The target is a BRCT domain-containing protein from Micrococcales.

Target sequence: MTKTIEAPREVQPAAQKSAVLQAGAKIVLTEDTSTPRARIEGALRATDYTPHPAVTKKVGLVVAADPDSASGKARKARDYGIPVVGEDYLWSAVLAG

Starting antibody Fv, with heavy and light chains each numbered sequentially: VH: EVQLVESGGGLVQPGGSLRLSCVASGFTFSDYDMNWVRQAPGKGLEWLSYIDDDGSDTYYADSVKGRFTISRDNAKNSMYLQMNSLRAEDTAVYYCVRLADDDDDDDADDTFDSWGQGTLVTVSS VL: DIVMTQSPLSLPVTPGEPASISCRSSQSLGSGSSYDLDWYLQKPGQSPQLLIYLASKLYSGVPDRFSGSGSGTDFTLKISRVEAEDVGVYYCMQDFSSYTFGQGTRLEIK

Predicted complex (target, then binder):
């Protein structure tokens, strides 16, 4: 139920901190991923994570199509020290099962 | 003074379309995520849609997904709701709503801190 | 989806007396000491206004006769001494997973 998420290595660590994803952790999707958003949200809920639209300091992870995304959500996540990961990382590390 | 002013409401037949507008003033519009919330006459509040501060990402309640489209034009300090395939149950007052920015209060983010006066949409066969 | 259920739906009160409104969610709205539950008041003819956030924190400018409490799935809004300007409909809202309002509690002066 609990996973440790490391920020991508190319992301500057000064604004990043390691996060532990608790059961029920809020996860925000941003940008057009290759997998339809509804399917990603279904998989998140099946793994006891909580899809949420807005990035707040209570969010545990942001998933973008590109982890270097310049989207408003990805930028806000970095400002708060929230990990921003790509879709491949979501499937291989967060939702692995 | 923060102001949000909705317009574009009116009477429309089932299956019709309508576009709502919200004009913002008194704050830096492009710094804020925005939402639409509706209230059917004599009933409660229902969140409908979210758009982030640069307009690059949107989110919808299941009740309107596929029929409604949120958008914004930061150069005009405006947000929009395109409503298609309208049904009788879409009859409501529609509110333009600002999502609180954490820079004002770190703990109050994710709250609806400013609301417009609302615009009435009536879908009547 | 998280279902929010308020009780009572109608609450007549005498001015000066306390009032209490219950809100229950279909799943936990957080853990520890932080719960994503907010309270709004919609006065007659007005748009909603924020009263309480994170279950128990008073929004700026809200009188301290209002208080919020609760955890997990059970939350309560209290008014220690109801005043005439407190008339309106009170909504709880969860912001844990998207946004969902309770059905509202109409507070009236008796």
């Amino acid at each position: 139920m609990t996973k440790t998420i490391e920020a991508p290595r190319e992301v500057q660590p000064a604004a990043q901190k390691s996060a532990v994803l608790q059961a029920g952790a809020k996860i925000v999707l941003t940008e057009d991923t290759s997998t339809p958003r509804a399917r990603i949200e279904g998989a998140l809920r099946a793994t006891d994570y909580t899809p949420h639209p807005a990035v707040t300091k209570k969010v545990g992870l942001v998933v973008a199509a590109d982890p270097d995304s310049a989207s408003g959500k990805a930028r806000k996540a970095r400002d708060y020290g929230i990990p921003v990961v790509g879709e491949d990382y979501l499937w291989s590390a967060v939702l692995a099962g | 003074e923060v102001q949000l002013v909705e317009s574009g409401g009116g009477l429309v037949q089932p299956g019709g379309s309508l576009r709502l507008s919200c004009v913002a003033s008194g704050f830096t519009f492009s710094d804020y995520d925005m939402n639409w919330v509706r209230q059917a006459p004599g009933k409660g509040l229902e969140w409908l849609s979210y758009i982030d501060d640069d307009g690059s990402d949107t989110y919808y309640a299941d009740s309107v997904k596929g029929r409604f489209t949120i958008s914004r034009d930061n150069a005009k300090n405006s947000m929009y709701l395109q409503m298609n395939s309208l049904r009788a149950e879409d009859t409501a007052v529609y509110y333009c709503v600002r999502l609180a920015d954490d820079d004002d209060d770190d703990d109050a983010d994710d709250t609806f801190d400013s609301w417009g006066q609302g615009t009435l949409v009536t879908v009547s066969s | 989806d998280i279902v929010m259920t308020q009780s009572p739906l109608s609450l007549p009160v005498t001015p000066g007396e306390p009032a209490s409104i219950s809100c229950r969610s279909s799943q936990s709205l957080g853990s520890g000491s932080s719960y994503d539950l907010d309270w709004y008041l919609q006065k007659p003819g007005q748009s909603p206004q924020l009263l309480i956030y994170l279950a128990s924190k008073l929004y700026s400018g809200v009188p301290d006769r209002f208080s919020g409490s609760g955890s997990g799935t059970d939350f309560t809004l209290k008014i220690s001494r109801v005043e005439a300007e407190d008339v309106g409909v009170y909504y709880c809202m969860q912001d844990f997973s998207s946004y969902t309002f309770g059905q509202g509690t109409r507070l009236e002066i008796k």

All structures and binding outcomes here come from computed predictions, not measurements.

Is predicted binding improved by heavy Asp57 to Ser, heavy Leu99 to Phe and light Ser97 to Tyr? No, it declines sharply, and the mutant has no reliable pose. In the starting design, our first reference, Asp57 in CDR-H2 forms salt bridges with target Arg37 and Lys73, which neutral serine cannot do. Leu99 in CDR-H3 grazes target Ala54, and Ser97 in CDR-L3 hydrogen-bonds to the backbone of target Pro51. Lost charge or added bulk could be responsible.

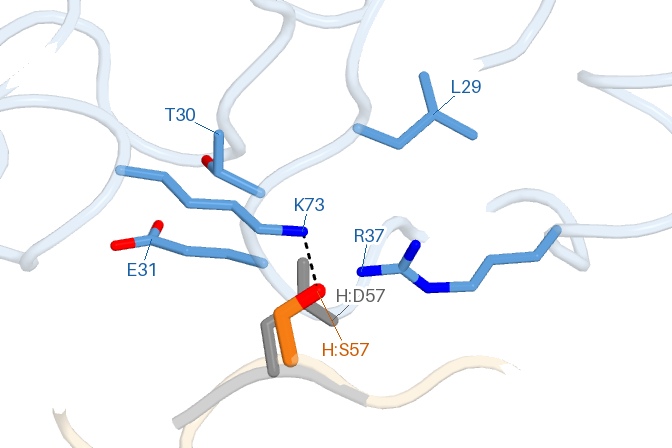
Heavy Asp57 to Ser, old side chain gray and new orange, with target Thr30, Arg37 and Lys73 in blue. These views use one predicted model apiece and draw its polar contacts as dashes; only those that persist from model to model count as bonds in the text.

What do heavy Tyr59 to Ile and light Phe96 to Asp do to the modelled strength of the complex? They weaken it greatly, leaving its geometry uncertain. Tyr59 in CDR-H2 rests against target Arg37 and Pro53 and hydrogen-bonds to Glu41, while Phe96 in CDR-L3 covers target Gly24, Lys26 and Thr50. Isoleucine lacks tyrosine's reach and hydroxyl, and aspartate offers little nonpolar surface, so either may contribute.

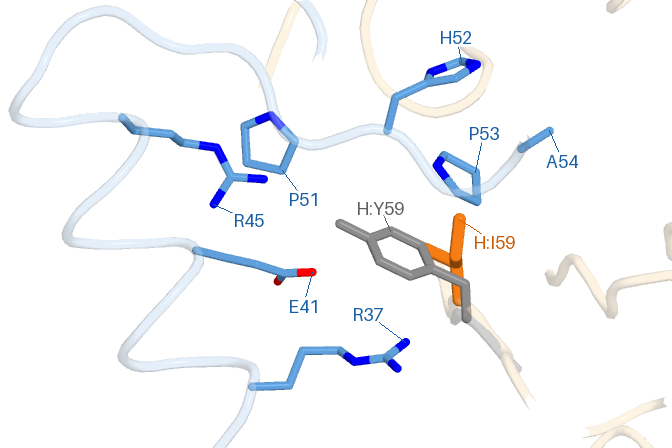
Heavy Tyr59 to Ile, overlaid on the earlier pose, near target Arg37, Glu41 and Pro53.

Is the mutant with heavy Asp54 to Tyr, heavy Asp102 to Ile and light Ser97 to Pro expected to hold on more tightly? Seemingly not; its grip loosens drastically, and no dependable pose emerges. Asp54 in CDR-H2 hydrogen-bonds to the backbone of target Gly72, and Asp102 in CDR-H3 lies against target Lys57 and Tyr80. Removing acids may suit this basic surface poorly, and proline could distort CDR-L3.

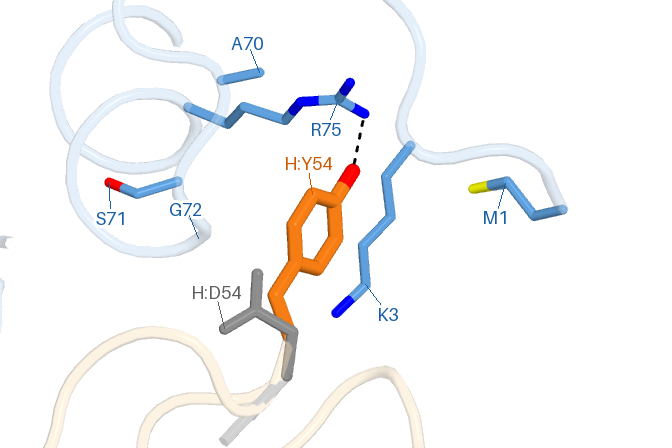
Heavy Asp54 to Tyr near target Ser71, Gly72 and Arg75.

How does heavy Asp106 to Arg look for binding? Unremarkable, with predicted binding about unchanged. Neither side chain makes lasting contact with the target from this CDR-H3 position, which probably explains why even a charge reversal is tolerated.

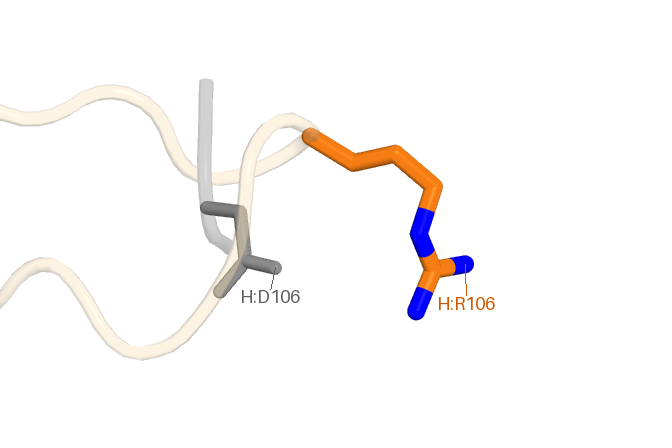
Heavy Asp106 to Arg, with the old binder overlaid on the new pose and no target residue close enough to draw.

Would I regret ordering light Ser98 to Ala with light Tyr99 to Leu? Probably; predicted binding gets much worse, and the binder cannot be placed with confidence. Ser98 bonds to target His52 through its backbone, which alanine could also do. The ring of Tyr99 lies against target His52 and Pro53, so losing that flat surface is the likelier cause, though neither mutation is tested alone.

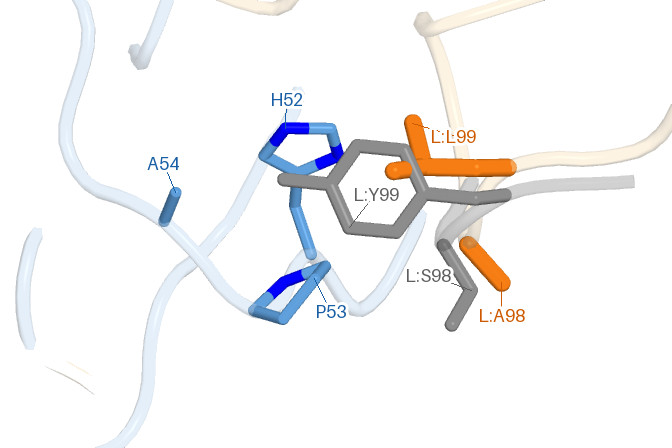
Light Ser98 to Ala and Tyr99 to Leu beside target His52, Pro53 and Ala54.

Does light Phe96 to Lys improve the computed affinity? Yes, affinity improves, and this mutant becomes the reference. Lysine keeps phenylalanine's contacts with target Gly24 and Thr50, lets go of Lys26 and adds a backbone hydrogen bond to His52. Its long hydrocarbon stem seems to provide enough packing, and the loop may settle better against the target.

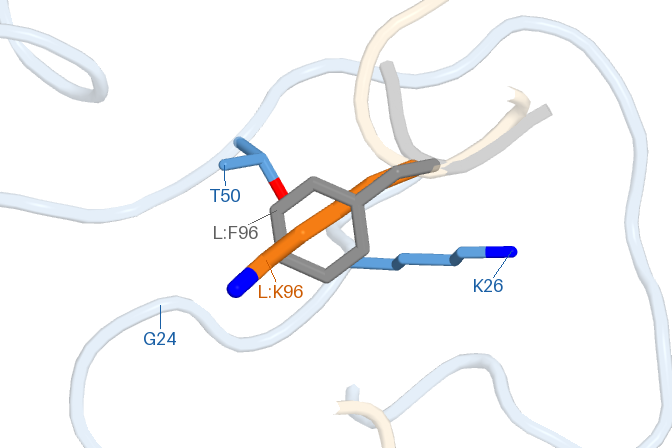
Light Phe96 to Lys beside target Gly24, Lys26 and Thr50.

Compared with the reference, do heavy Asp33 to Glu, heavy Asp54 to Glu and light Tyr99 to Glu improve predicted binding? No, it falls steeply, with no trustworthy pose. Asp33 in CDR-H1 now only brushes target Ala54 and Lys76, as Asp54 does target Gly72, and both keep their charge. Suspicion again falls on light Tyr99, since glutamate is a poor substitute for a ring against target His52 and Pro53.

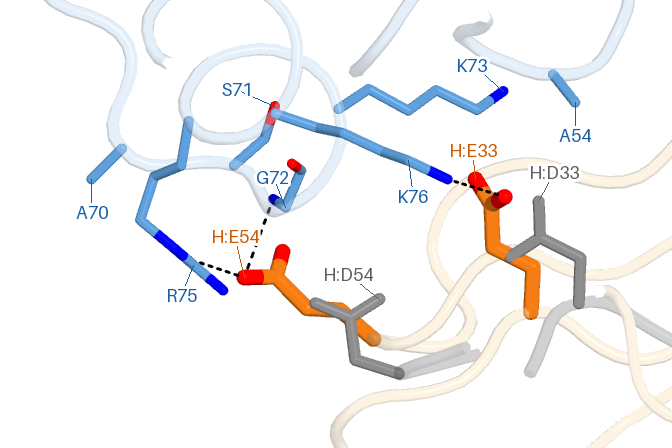
Heavy Asp33 to Glu and Asp54 to Glu near target Ala54, Gly72 and Lys76.

What do heavy Thr58 to Arg and light Ser98 to Tyr do to the complex? They strengthen it in the prediction, and both are carried forward. Tyr98 keeps serine's backbone bond to target His52, while its ring spreads over Pro51, His52 and Pro53 and its hydroxyl reaches the helical Glu41. Arg58 in CDR-H2 loses threonine's backbone bond to target Arg37 and finds no stable partner. Other contacts shift too, but the tyrosine looks the likelier contributor.

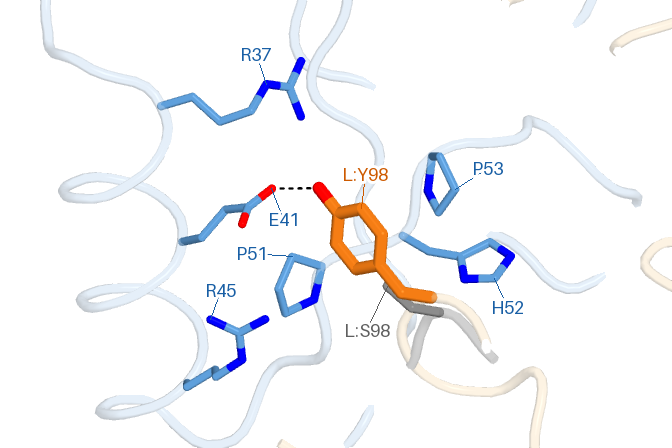
Light Ser98 to Tyr among target Glu41, Pro51, His52 and Pro53.

Does the heavy Asp107 to Asn mutant hold the target more tightly? Seemingly not; its modelled grip stays similar. Both residues only skim target Lys57 from CDR-H3, so the charge appears dispensable. Heavy Asp109 gains a hydrogen bond to that lysine's backbone without evident benefit, and the reference stands.

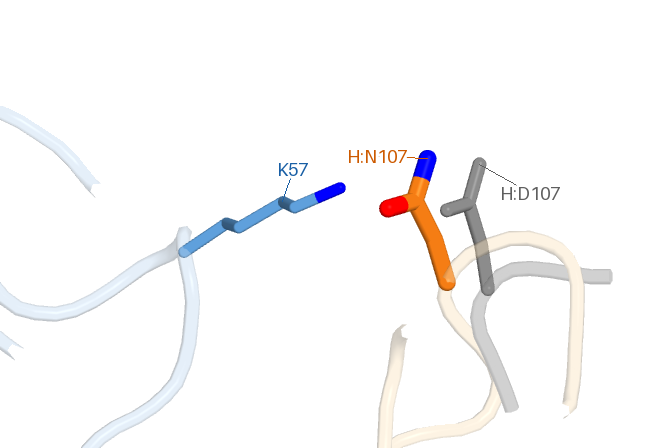
Heavy Asp107 to Asn beside target Lys57.

How does heavy Asp54 to Gln look for binding? It makes little predicted difference. Asp54 has no persistent contact in this reference, and glutamine merely grazes target Gly72. The salt bridge from light Asp95 to target Lys58 also disappears at no apparent cost. The mutation is not kept.

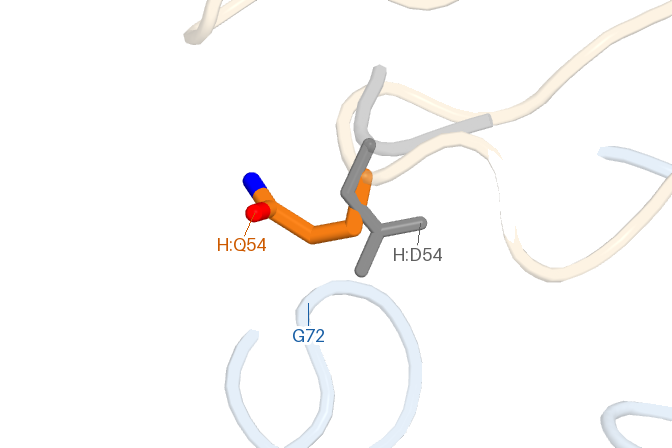
Heavy Asp54 to Gln beside target Gly72.

Would I regret ordering heavy Asp102 to Tyr, light Lys96 to Tyr and light Tyr98 to Ser? Probably, since computed binding gets worse. Tyr96 adds a hydrogen bond to the backbone of target Gly24 and contact with Lys26. However, Ser98 gives up the ring's packing and the bond to target Glu41, and Tyr102 loses aspartate's contact with target Thr56 and its bond to the Lys57 backbone. These losses seem to outweigh the gains.

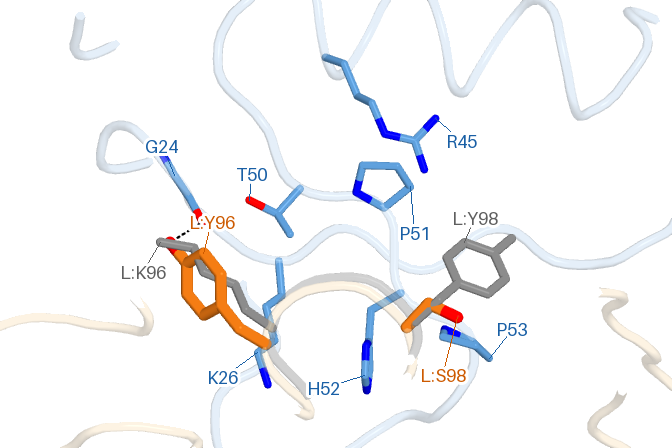
Light Tyr98 to Ser and Lys96 to Tyr near target Gly24, Lys26, Thr50 and His52.

Do heavy Leu99 to Ile and light Ser97 to Val raise the predicted affinity? No, it drops a long way, and the pose becomes unreliable. Leu99 has only a glancing contact with target Ala54, whereas Ser97 hydrogen-bonds to the backbone of target Pro51. Valine removes the hydroxyl and may crowd that spot, though isoleucine's branching could instead disturb the base of CDR-H3.

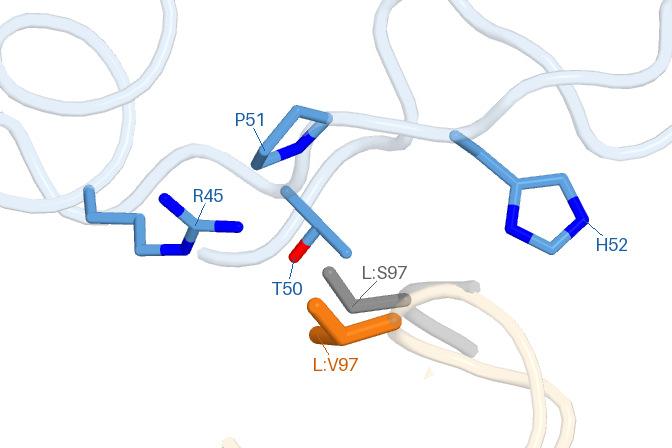
Light Ser97 to Val near target Thr50, Pro51 and His52.

Is modelled binding improved by heavy Asp104 to Glu, light Asp95 to Gly and light Tyr98 to Ser? No, it declines severely. Heavy position 104 stays clear of the target. Gly95 in CDR-L3 retains the backbone bond to target Lys26 but not the salt bridge to Lys58, and Ser98 keeps only its backbone bond to target His52. Heavy Asp57 also loses its bonds to target Thr30 and Lys73. A more flexible loop may compound the loss of the ring.

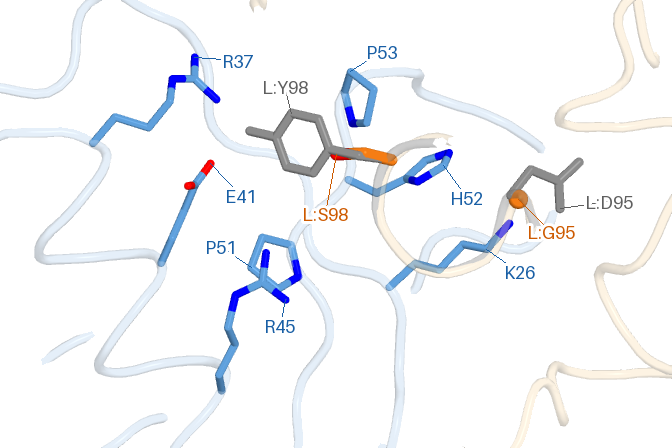
Light Tyr98 to Ser and Asp95 to Gly near target Lys26, Glu41 and His52.

What does light Asp95 to Ser do to the strength of the complex? It is predicted to strengthen it, giving a new reference. Like glycine, serine keeps the backbone bond to target Lys26 and forfeits the salt bridge to Lys58, so that bridge appears unnecessary. Heavy Arg58 gains a backbone bond to target Arg37, while other heavy-chain bonds lapse. The contacts do not clearly explain the gain.

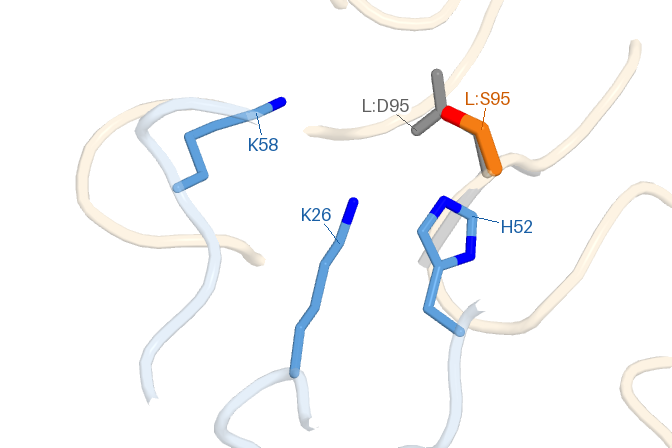
Light Asp95 to Ser near target Lys26, His52 and Lys58.

Does the mutant with only light Tyr98 to Ser hold on more tightly? Seemingly not; its predicted grip loosens. The backbone bond to target His52 survives, but the hydrogen bond to Glu41 and the packing against Glu41 and Pro53 vanish. This isolates the tyrosine's value and suggests that its removal also hurt the earlier combinations.

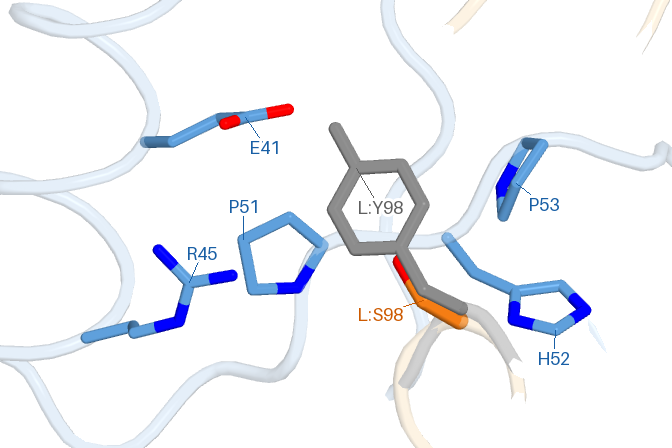
Light Tyr98 to Ser near target Glu41, His52 and Pro53.

How do heavy Tyr50 to Phe, light Asp36 to Glu and light Ser97 to Gly look for binding? Promising: predicted binding improves, and all three are kept. Phe50 in CDR-H2 stays against target Pro53 and Ala54 but leaves Lys73. Glu36 in CDR-L1 lies along target Lys26 and Lys58, retaining a salt bridge only to Lys26. Gly97 trades serine's bond to target Pro51 for a backbone bond to His52, which the backbones of light Ser95 and Lys96 now also engage as that of Tyr98 lets go. Glycine may let the loop fit more closely, but the credit cannot be divided.

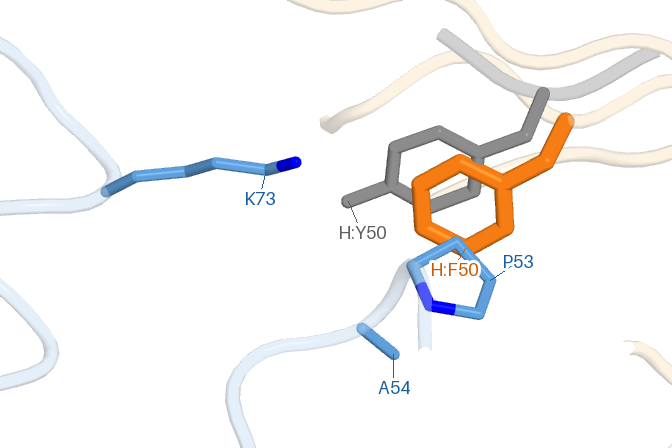
Heavy Tyr50 to Phe beside target Pro53, Ala54 and Lys73.

This mutant is the best design overall, with a confident modelled interface and far better predicted binding than the start.

Final sequence: VH: EVQLVESGGGLVQPGGSLRLSCVASGFTFSDYDMNWVRQAPGKGLEWLSFIDDDGSDRYYADSVKGRFTISRDNAKNSMYLQMNSLRAEDTAVYYCVRLADDDDDDDADDTFDSWGQGTLVTVSS VL: DIVMTQSPLSLPVTPGEPASISCRSSQSLGSGSSYELDWYLQKPGQSPQLLIYLASKLYSGVPDRFSGSGSGTDFTLKISRVEAEDVGVYYCMQSKGYYTFGQGTRLEIK

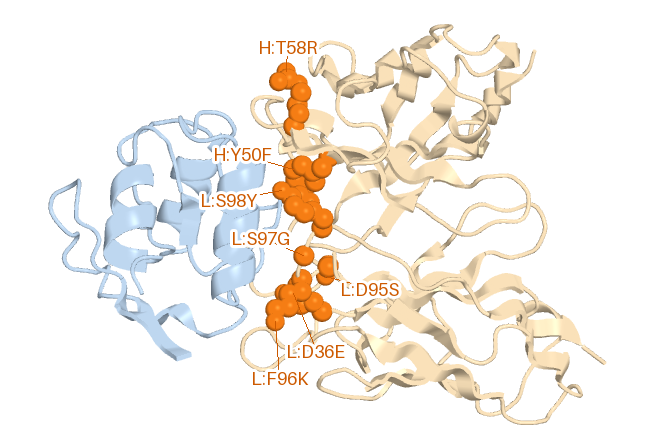
The final complex, target pale blue and binder pale orange, with side chains that differ from the start as orange spheres.

What does this target want from a binder? The predictions favor aromatic rings around its Pro51 to Ala54 loop, supplied by heavy Phe50 and Tyr59 and light Tyr98 and Tyr99. The evidence is clearest for light Tyr98, which also hydrogen-bonds to target Glu41. They also favor a CDR-L3 whose backbone can bond to target Lys26 and His52, with serine at 95, lysine at 96 and a small residue at 97.

Acids suit the surrounding lysines where they actually reach them: heavy Asp101 pairs with target Lys76, heavy Asp109 with target Lys58, and heavy Asp110 and light Glu36 with target Lys26. Charge seems to matter little at heavy 54, 106 and 107, and light 95 does better with serine than with aspartate.

The predictions argue against shrinking light Tyr98. More tentatively, since these mutations come only in combinations, they discourage removing the rings of light Tyr99 or heavy Tyr59, replacing heavy Asp57 or Leu99, and putting tyrosine, proline or valine at light 97.